# Refining a minibinder against a transglutaminase-like protein

The target is a transglutaminase-like domain-containing protein from Bacteria; the sequence shown may be one domain of it.

Target sequence: MYADLKYKDINQVMKYMNLQIYEGVNFAGETFTKMSPEKFFYTMRTLVKYKDDPINTELLMSPETFVNNNYWGVPFTGDCDDFVIFSTAYFIAYNIPCKIVLAGRTKKAPVHIYNLVLDNKKGKFVPFDLTNPFYNYERDEYKYFQKLKINE

Starting binder sequence: GDVSVRLTQDGKKLFILAADGSVRKTIKLPKGFEFALIKPPPDPEDPNLFVVIVVVFDPDDEDSPDANRPKAIEIFALNTKTEELKHVGRRLN

Every structure described here, and every verdict of stronger or weaker binding, was computed by a prediction model; nothing was measured in an assay.

## Strand 4 and the loops beside it

The first design carried Q9->W/F35->Q/N68->K/R91->V. In the starting binder, Q9 sat in a loop, paired backbone to backbone with the target's K34 and lay against its Y94. F35, on strand 4, hydrogen-bonded to the target's T33 through its own backbone. N68, in another loop, rested on the target's E38 and K39, and R91, on strand 8, covered the target's V74. With these four mutations made, the binder was predicted to bind the target far worse, so the starting binder remained the running best. The model found no placement reliable enough to read new contacts from. One possible factor is K68, whose positive charge would have sat near the target's K39, but the four changes cannot be separated.

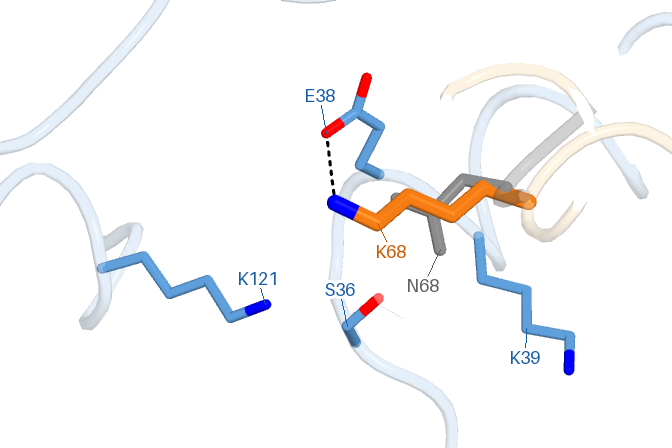
Close-up of N68->K near the target's S36, E38, K39 and K121, with the old side chain in gray, the new one in orange and the target's residues in blue. Dashes in these pictures mark polar contacts in a single prediction; the text follows the consensus of the predictions, so the two can differ.

The second design, also built on the starting binder, was A36->H/D43->M/N68->M. A36, on strand 4, made backbone hydrogen bonds with the target's T33. D43, in the loop after that strand, touched the target's Y71, and N68 again began against E38 and K39. On this prediction, the three mutations together would make binding far weaker, and none was kept. The pose was too uncertain to show what the new residues touched. Methionine at 68 may have offered the charged pair E38 and K39 less than polar asparagine did, though that is only an inference.

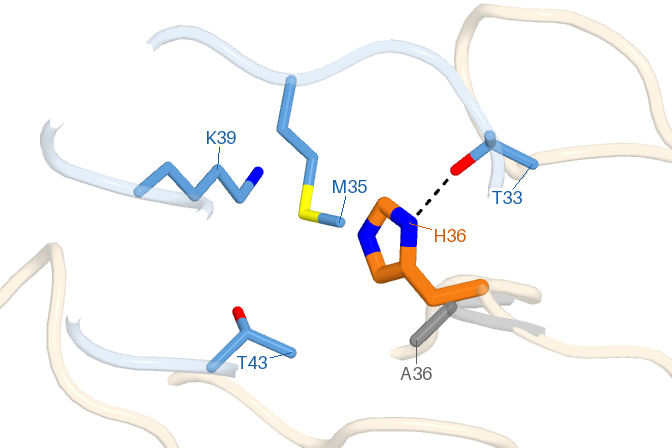
Close-up of A36->H with the target's T33, M35, K39 and T43.

The third design tried T8->L/D43->Y/V51->L on the same parent. T8, in a loop, only grazed the target's T33. D43 touched the target's Y71, and V51, on strand 5, lay against its W72. The model suggested that this set left affinity for the target lower than before, and the running best stayed put. This time the pose was readable: L8 still only brushed T33, Y43 had moved from Y71 to W72, and L51 kept its predecessor's place on W72. These contacts do not explain the loss.

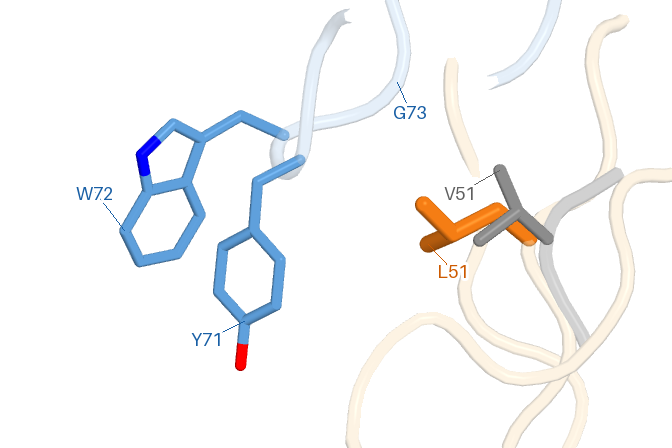
Close-up of V51->L with the target's Y71, W72 and G73.

## The faces of strands 4 and 5

The next design combined A36->L/I38->V/I53->Y/V88->T. A36 met the target mainly through its backbone bonds with T33. I38, also on strand 4, paired backbone to backbone with the target's T31. I53, on strand 5, covered the target's L47, and V88, in a loop, just reached W72. With this set in place, the binder was predicted to bind the target better, and all four mutations were carried forward as the new running best. L36 kept the backbone bonds and added contact with F32, M35 and T43. Y53 covered V74 as well as L47, and T88 settled against W72, while V38 made only slight contact with T31. Elsewhere, the binder's R90 gained W72 and its L92 gained V74, but K39, R91 and N93 each lost a target contact. The larger nonpolar and aromatic side chains at 36 and 53 probably helped, though the trial did not isolate them.

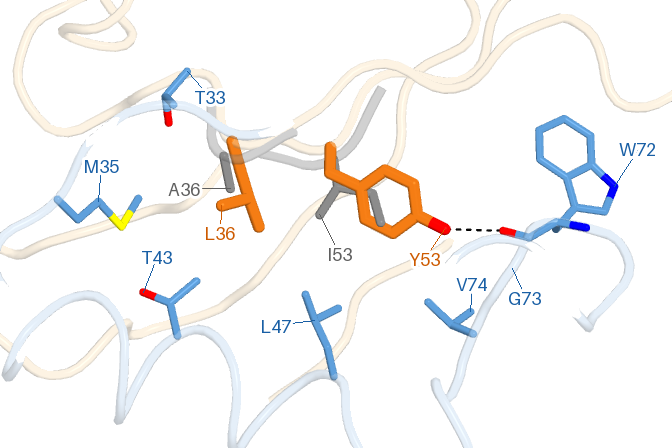
Close-up of A36->L and I53->Y with the target's T33, M35, T43, L47, W72, G73 and V74.

On that new parent, the next design made T8->P/V55->S/P70->K. T8 still grazed T33. V55, on strand 5, lightly touched the target's M35 and T43, while P70, in a loop, rested on Y42 and T43. On this prediction, the set would make binding weaker, and the running best was unchanged. P8 touched T33 no more than threonine had, and S55 and K70 held no steady contact with the target. F35 lost its backbone bond to T33, and L36 came away from F32 and T43, despite small gains by the binder's L37, V38 and N68. The contact given up at 55 and 70 may account for part of the drop.

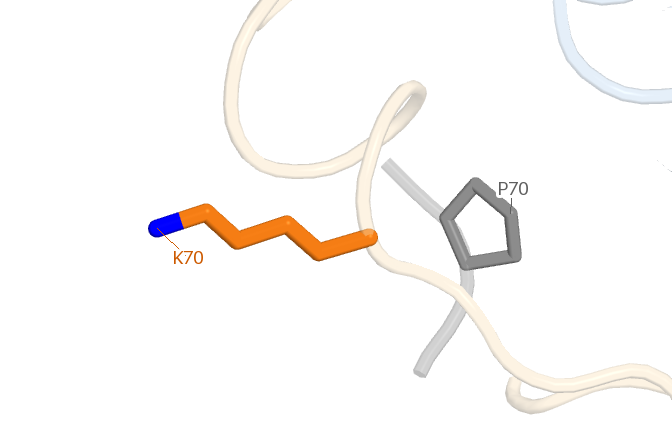
Close-up of P70->K, with the old binder laid onto the new pose and no target residue close enough to be drawn.

The design after it returned to two recently changed positions with L36->S/Y53->D/P70->F. L36 was covering F32, M35 and T43 beside its backbone bonds, Y53 lay on L47 and V74, and P70 sat against Y42 and T43. The model suggested that these mutations left affinity for the target far lower than before, so L36, Y53 and P70 all stayed. No dependable interface came out of the prediction. Serine and aspartate are poor replacements for nonpolar or aromatic surface beside residues such as L47, which is a likely contributor.

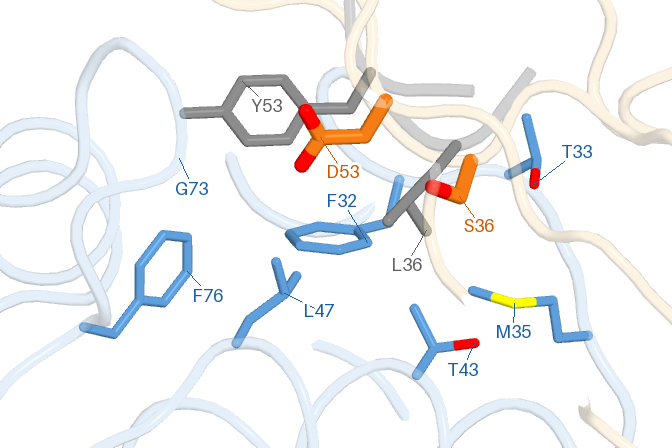
Close-up of L36->S and Y53->D with the target's F32, T33, M35, T43, L47, G73 and F76.

## Position 39 and the strands around it

L7->T/K39->E/V55->I came next. L7, on strand 1, rested on the target's T33. The binder's K39, on strand 4, lay on V67, and its side chain hydrogen-bonded to that residue's backbone. V55 had its light contact with M35 and T43. With all three mutations made, the binder was predicted to bind the target far worse, and none was adopted. T7 only skimmed T33, and E39 gave up lysine's bond, keeping faint contact with V67 and F76. I55 did cover T43, and the binder's I75 gained G73, while L92 lost V74. Glutamate's negative charge probably suited the nonpolar surface of V67 poorly, but L7->T may have contributed too.

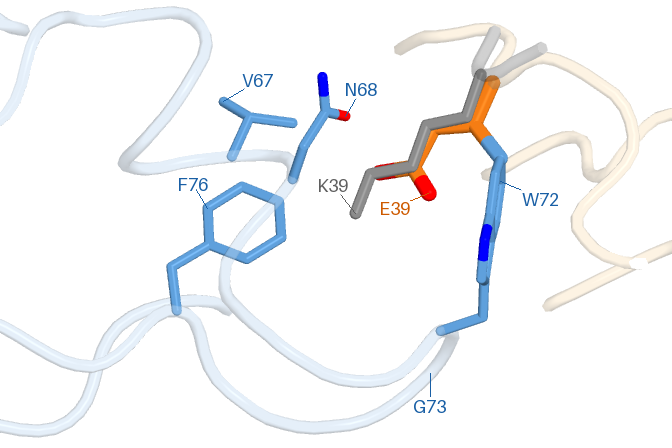
Close-up of the binder's K39->E with the target's V67, N68, W72, G73 and F76.

Another design gathered E34->D/F35->H/V55->W/F57->I. E34, on strand 4, formed a salt bridge with the target's K39, and F57, on strand 5, lay against that same lysine. F35 gave its backbone bond to T33, and V55 lightly touched M35 and T43. On this prediction, the four mutations would make binding far weaker, and the parent was retained. Its modelled pose could not be trusted, so the new contacts are unknown. Aspartate keeps glutamate's charge but is shorter, and may have reached K39 less well.

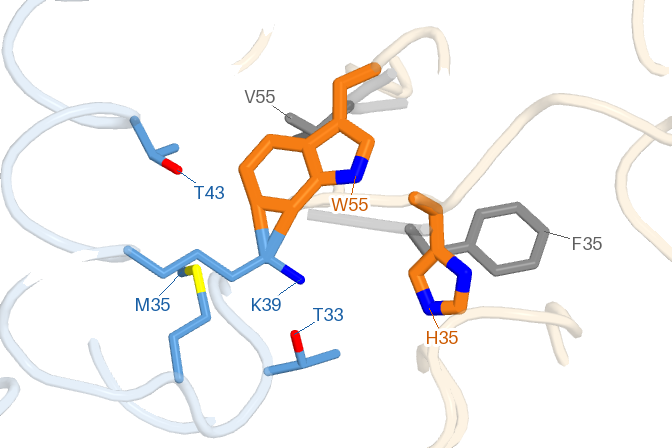
Close-up of F35->H and V55->W with the target's T33, M35, K39 and T43.

The next design made L14->A/K39->L/F50->W. L14, on strand 2, and F50, on strand 5, had no steady contact with the target. The binder's K39 still lay on V67 and bonded to its backbone. The model suggested that this trio left affinity for the target higher than before, and all three mutations entered the running best. L39 covered both V67 and Y71, whereas A14 and W50 remained out of steady contact. V38 regained its backbone pairing with T31, and L92 moved from V74 to G73. Leucine probably suits this nonpolar and aromatic surface better than a charged lysine, although the changes at 14 and 50 could also have mattered.

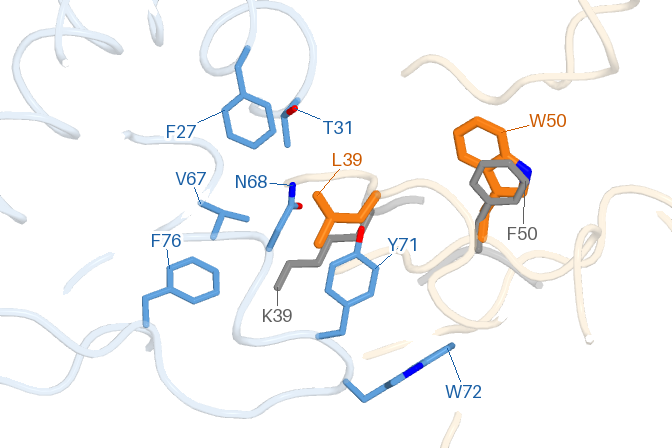
Close-up of the binder's K39->L and F50->W with the target's F27, T31, V67, N68, Y71, W72 and F76.

## Strand 4, its following loop and strand 8

On the updated parent, the following design was L7->T/L37->T/L39->W. L7 rested on T33, L37 covered the target's T31, F32 and F76, and L39 lay on V67 and Y71. With this set, the binder was predicted to bind the target worse, and the three leucines were kept. T7 only grazed T33. T37's side chain bonded to the backbone of T31, but the residue no longer covered F76. W39 held V67 and exchanged Y71 for N68, and V55 gained T43. Lost nonpolar surface at 7 and 37 is a reasonable explanation, though W39 may share the blame.

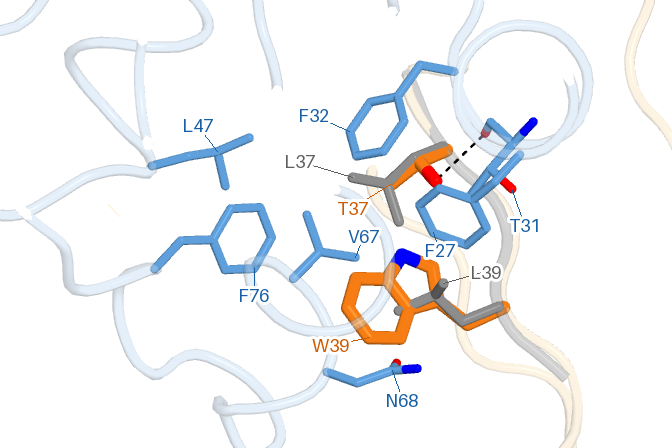
Close-up of L39->W and L37->T with the target's F27, T31, F32, L47, V67, N68 and F76.

L36->P/P42->R/N68->D followed. L36 kept its backbone bonds with T33 and lay on T43. P42, in the loop after strand 4, rested on Y71 and W72, and the binder's N68 on E38 and K39. On this prediction, the combination would make binding weaker, and it was set aside. P36 retained the listed contacts of leucine. R42 left Y71 and W72, resting on N68 of the target and bonding through its side chain to the backbones of N68 and N70. D68 gained a salt bridge with the target's K121, yet its negative charge lay near E38, a plausible source of repulsion. P70 also lost T43.

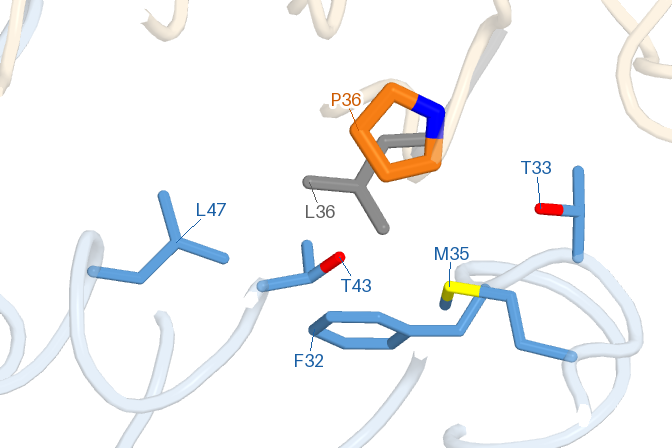
Close-up of L36->P with the target's F32, T33, M35, T43 and L47.

The next design tested R69->K/F76->M/R90->Y. The side chain of R69, in a loop, hydrogen-bonded to the target's Y42 and lay against it. The binder's F76, on strand 6, lightly touched W72. R90, on strand 8, lay on W72 and bonded through its side chain to that residue's backbone. The model suggested that these mutations left affinity for the target about where it was, and they were not carried forward. K69 still touched Y42 but without the bond, and M76 had no steady contact. Y90 covered W72 and G73, while Y53 lost its side-chain bond to the backbone of G73. Aromatic contact at 90 may have offset the lost bonds.

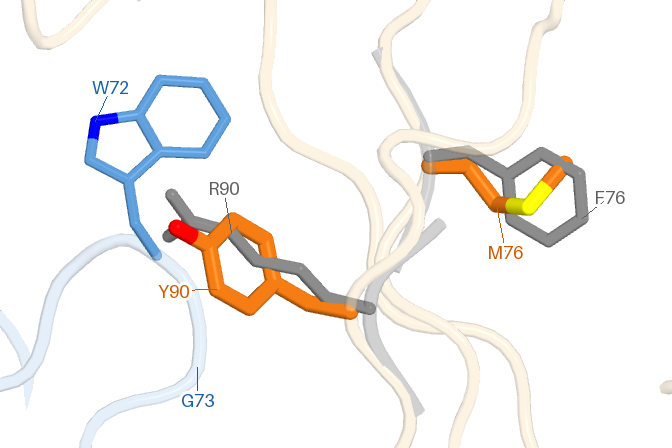
Close-up of R90->Y and the binder's F76->M with the target's W72 and G73.

## The outer strands and the W72 surface

L7->A/T8->V/V38->T/F57->Y came next. L7 lay on T33, which T8 only grazed. V38 paired with T31 through the backbone, and F57 covered the target's K39. With these mutations, the binder was predicted to bind the target worse, and all four original residues stayed. A7 and V8 made only light contact with T33. T38 preserved the backbone pairing, and Y57 held K39 while adding a hydrogen bond to T43. Alanine's smaller nonpolar surface at 7 may have cost more than that bond returned.

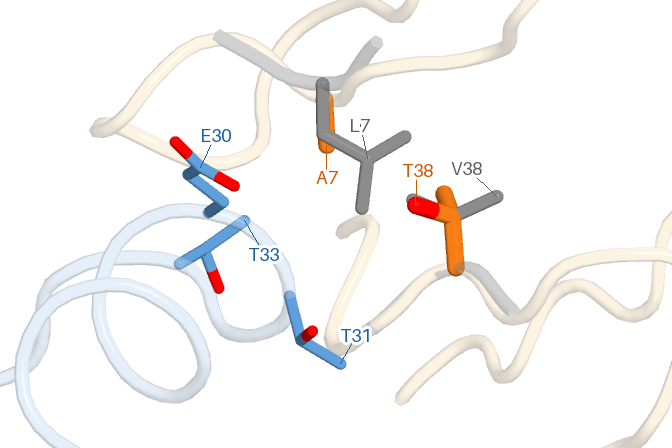
Close-up of V38->T and L7->A with the target's E30, T31 and T33.

The design that followed was Q9->R/E34->K/F35->R. Q9 paired with the backbone of K34 and lay on Y94, E34 held its salt bridge with the target's K39, and F35 bonded to T33 through its backbone. On this prediction, the three mutations would make binding far weaker, and the running best did not change. The new interface could not be resolved with confidence. K34 of the binder would have put like charge opposite the target's K39, replacing attraction with probable repulsion.

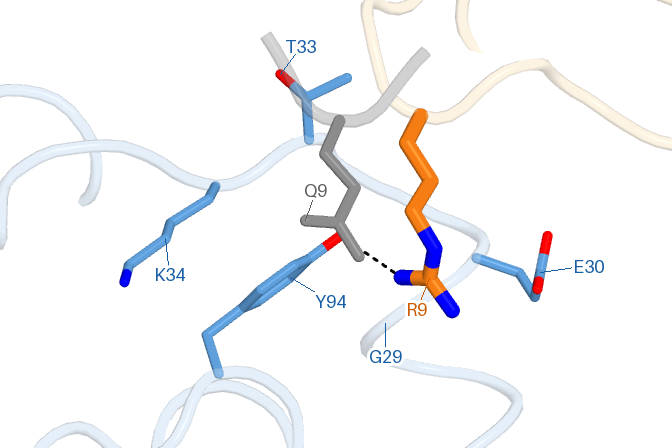
Close-up of Q9->R with the target's G29, E30, T33, K34 and Y94.

Next came T8->Q/P40->L/R90->L. T8 was still grazing T33, and P40, in the loop after strand 4, brushed Y71. R90 lay on W72 and bonded to its backbone. The model suggested that this set left affinity for the target higher than before, so all three mutations joined the running best. Q8 touched T33 as lightly as threonine had, L40 had no steady contact, and L90 stayed on W72 without arginine's bond. Nonpolar leucine may suit the aromatic W72, but the gain is not fully explained: L39 lost V67 and Y71, and P42 lost Y71.

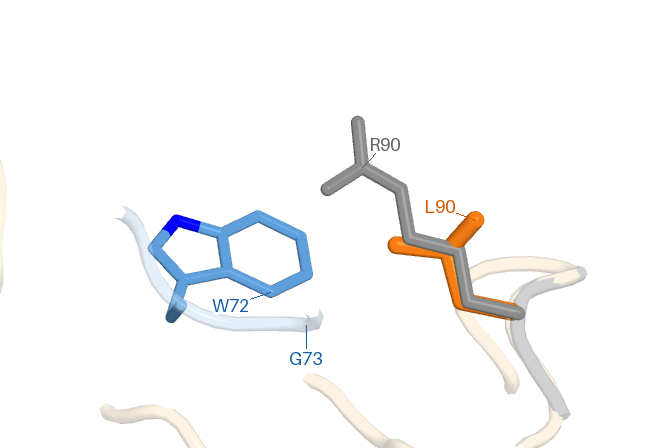
Close-up of R90->L with the target's W72 and G73.

## Strands 5 and 6 and the edges around them

The next design joined G11->A/F57->H/I75->V/L92->A. G11, in a loop, grazed T33, and F57 covered the target's K39. I75, on strand 6, lay on W72 and G73, and L92, on strand 8, lightly touched T46, L47 and G73. With this set made, the binder was predicted to bind the target far worse, and the parent stood. A11 gained T33 and A92 gained V74, but H57 lost steady contact and V75 only skimmed W72. Gains by L36, V38 and L39 were accompanied by losses at P42 and Y53. The contact lost at 57 and 75 probably outweighed what was gained.

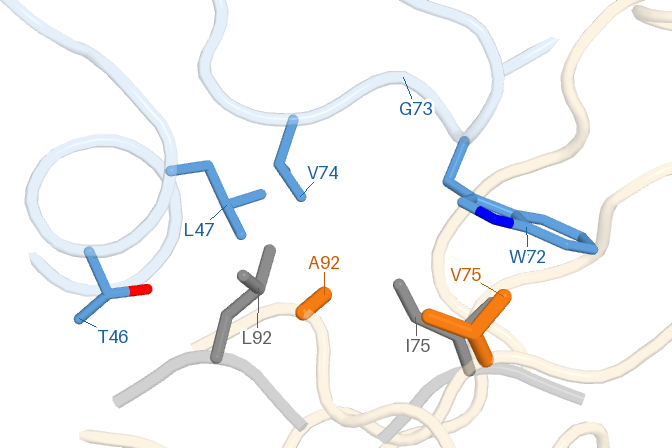
Close-up of L92->A and I75->V with the target's T46, L47, W72, G73 and V74.

Q9->L/F57->M/I73->A was then tried. Q9 paired with the backbone of K34 and lay on both K34 and Y94, F57 covered the target's K39, and I73, on strand 6, rested on T46 and L47. On this prediction, the set would make binding far weaker, and it was not adopted. L9 kept the backbone pairing and Y94 but no longer covered K34. M57 still lay on K39, whereas A73 kept L47 and lost T46. L36 gained F32 and M35, but Y53, I75 and T88 each lost a contact at W72 or G73. The smaller side chain at 73 may have contributed.

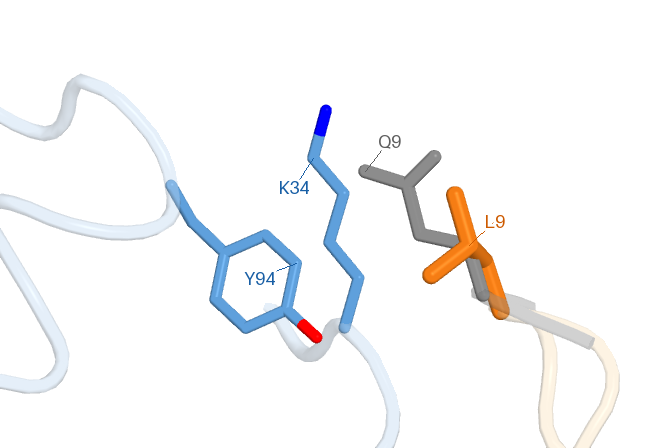
Close-up of Q9->L with the target's K34 and Y94.

That was the last trial. The overall best was therefore the design completed by T8->Q/P40->L/R90->L, which also carried L14->A/A36->L/I38->V/K39->L/F50->W/I53->Y/V88->T. It was predicted to bind far better than the starting binder.

Final binder sequence: GDVSVRLQQDGKKAFILAADGSVRKTIKLPKGFEFLLVLLPPDPEDPNLWVVYVVVFDPDDEDSPDANRPKAIEIFALNTKTEELKHTGLRLN

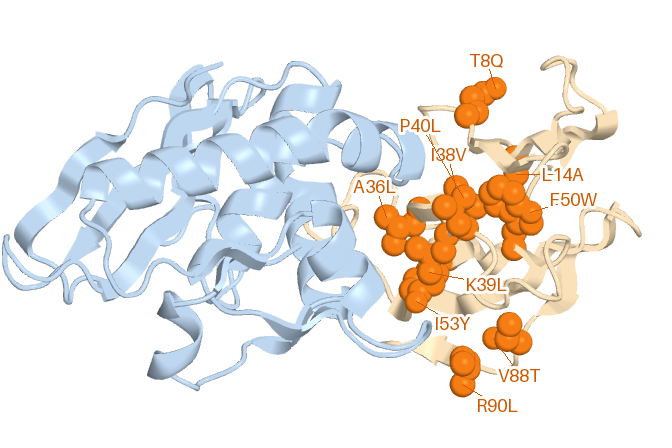
The whole final complex, with the target in pale blue, the binder in pale orange and the side chains that differ from the start shown as orange spheres.

## What this target wants from a binder

Mutations were always tested in groups, so these lessons describe what the predictions favor, not proven effects of single residues.

Strand 4 carries much of the interface. The predictions favor leucine at 36, where the backbone meets T33 and the side chain reaches T43 and L47; sets with histidine, serine or proline there all fared worse. Leucine at 37 and valine at 38 belong to the best design, and the sets that put threonine at either position lost ground. At 39, leucine is favored over lysine, glutamate and tryptophan, although it kept no steady contact in the final model. Keep glutamate at 34 for its salt bridge with the target's K39, and phenylalanine at 35, whose replacements by glutamine, histidine and arginine all came in sets predicted to be far worse.

Around W72, L47 and G73, the predictions favor nonpolar or aromatic side chains: tyrosine at 53, isoleucine at 73 and 75, and leucine at 90. Threonine at 88 also fits against W72. Aromatic phenylalanine at 57 covers the target's K39, and every set that replaced it was weaker, even when contact with K39 survived.

At the edges, keep leucine at 7 against T33, glutamine at 9 beside K34 and Y94, and proline at 70 against Y42 and T43. At 68, neutral, polar asparagine suits a site flanked by E38 and K39 better than lysine, methionine or aspartate did. Arginine at 69 can probably give way to lysine at little cost.

Avoid placing a positive charge opposite the target's K39, negative charge at 39 or 53, and small or polar replacements where nonpolar side chains cover the target. Position 8 remains unclear: its contact was always slight, and glutamine was the only replacement there to appear in a stronger set.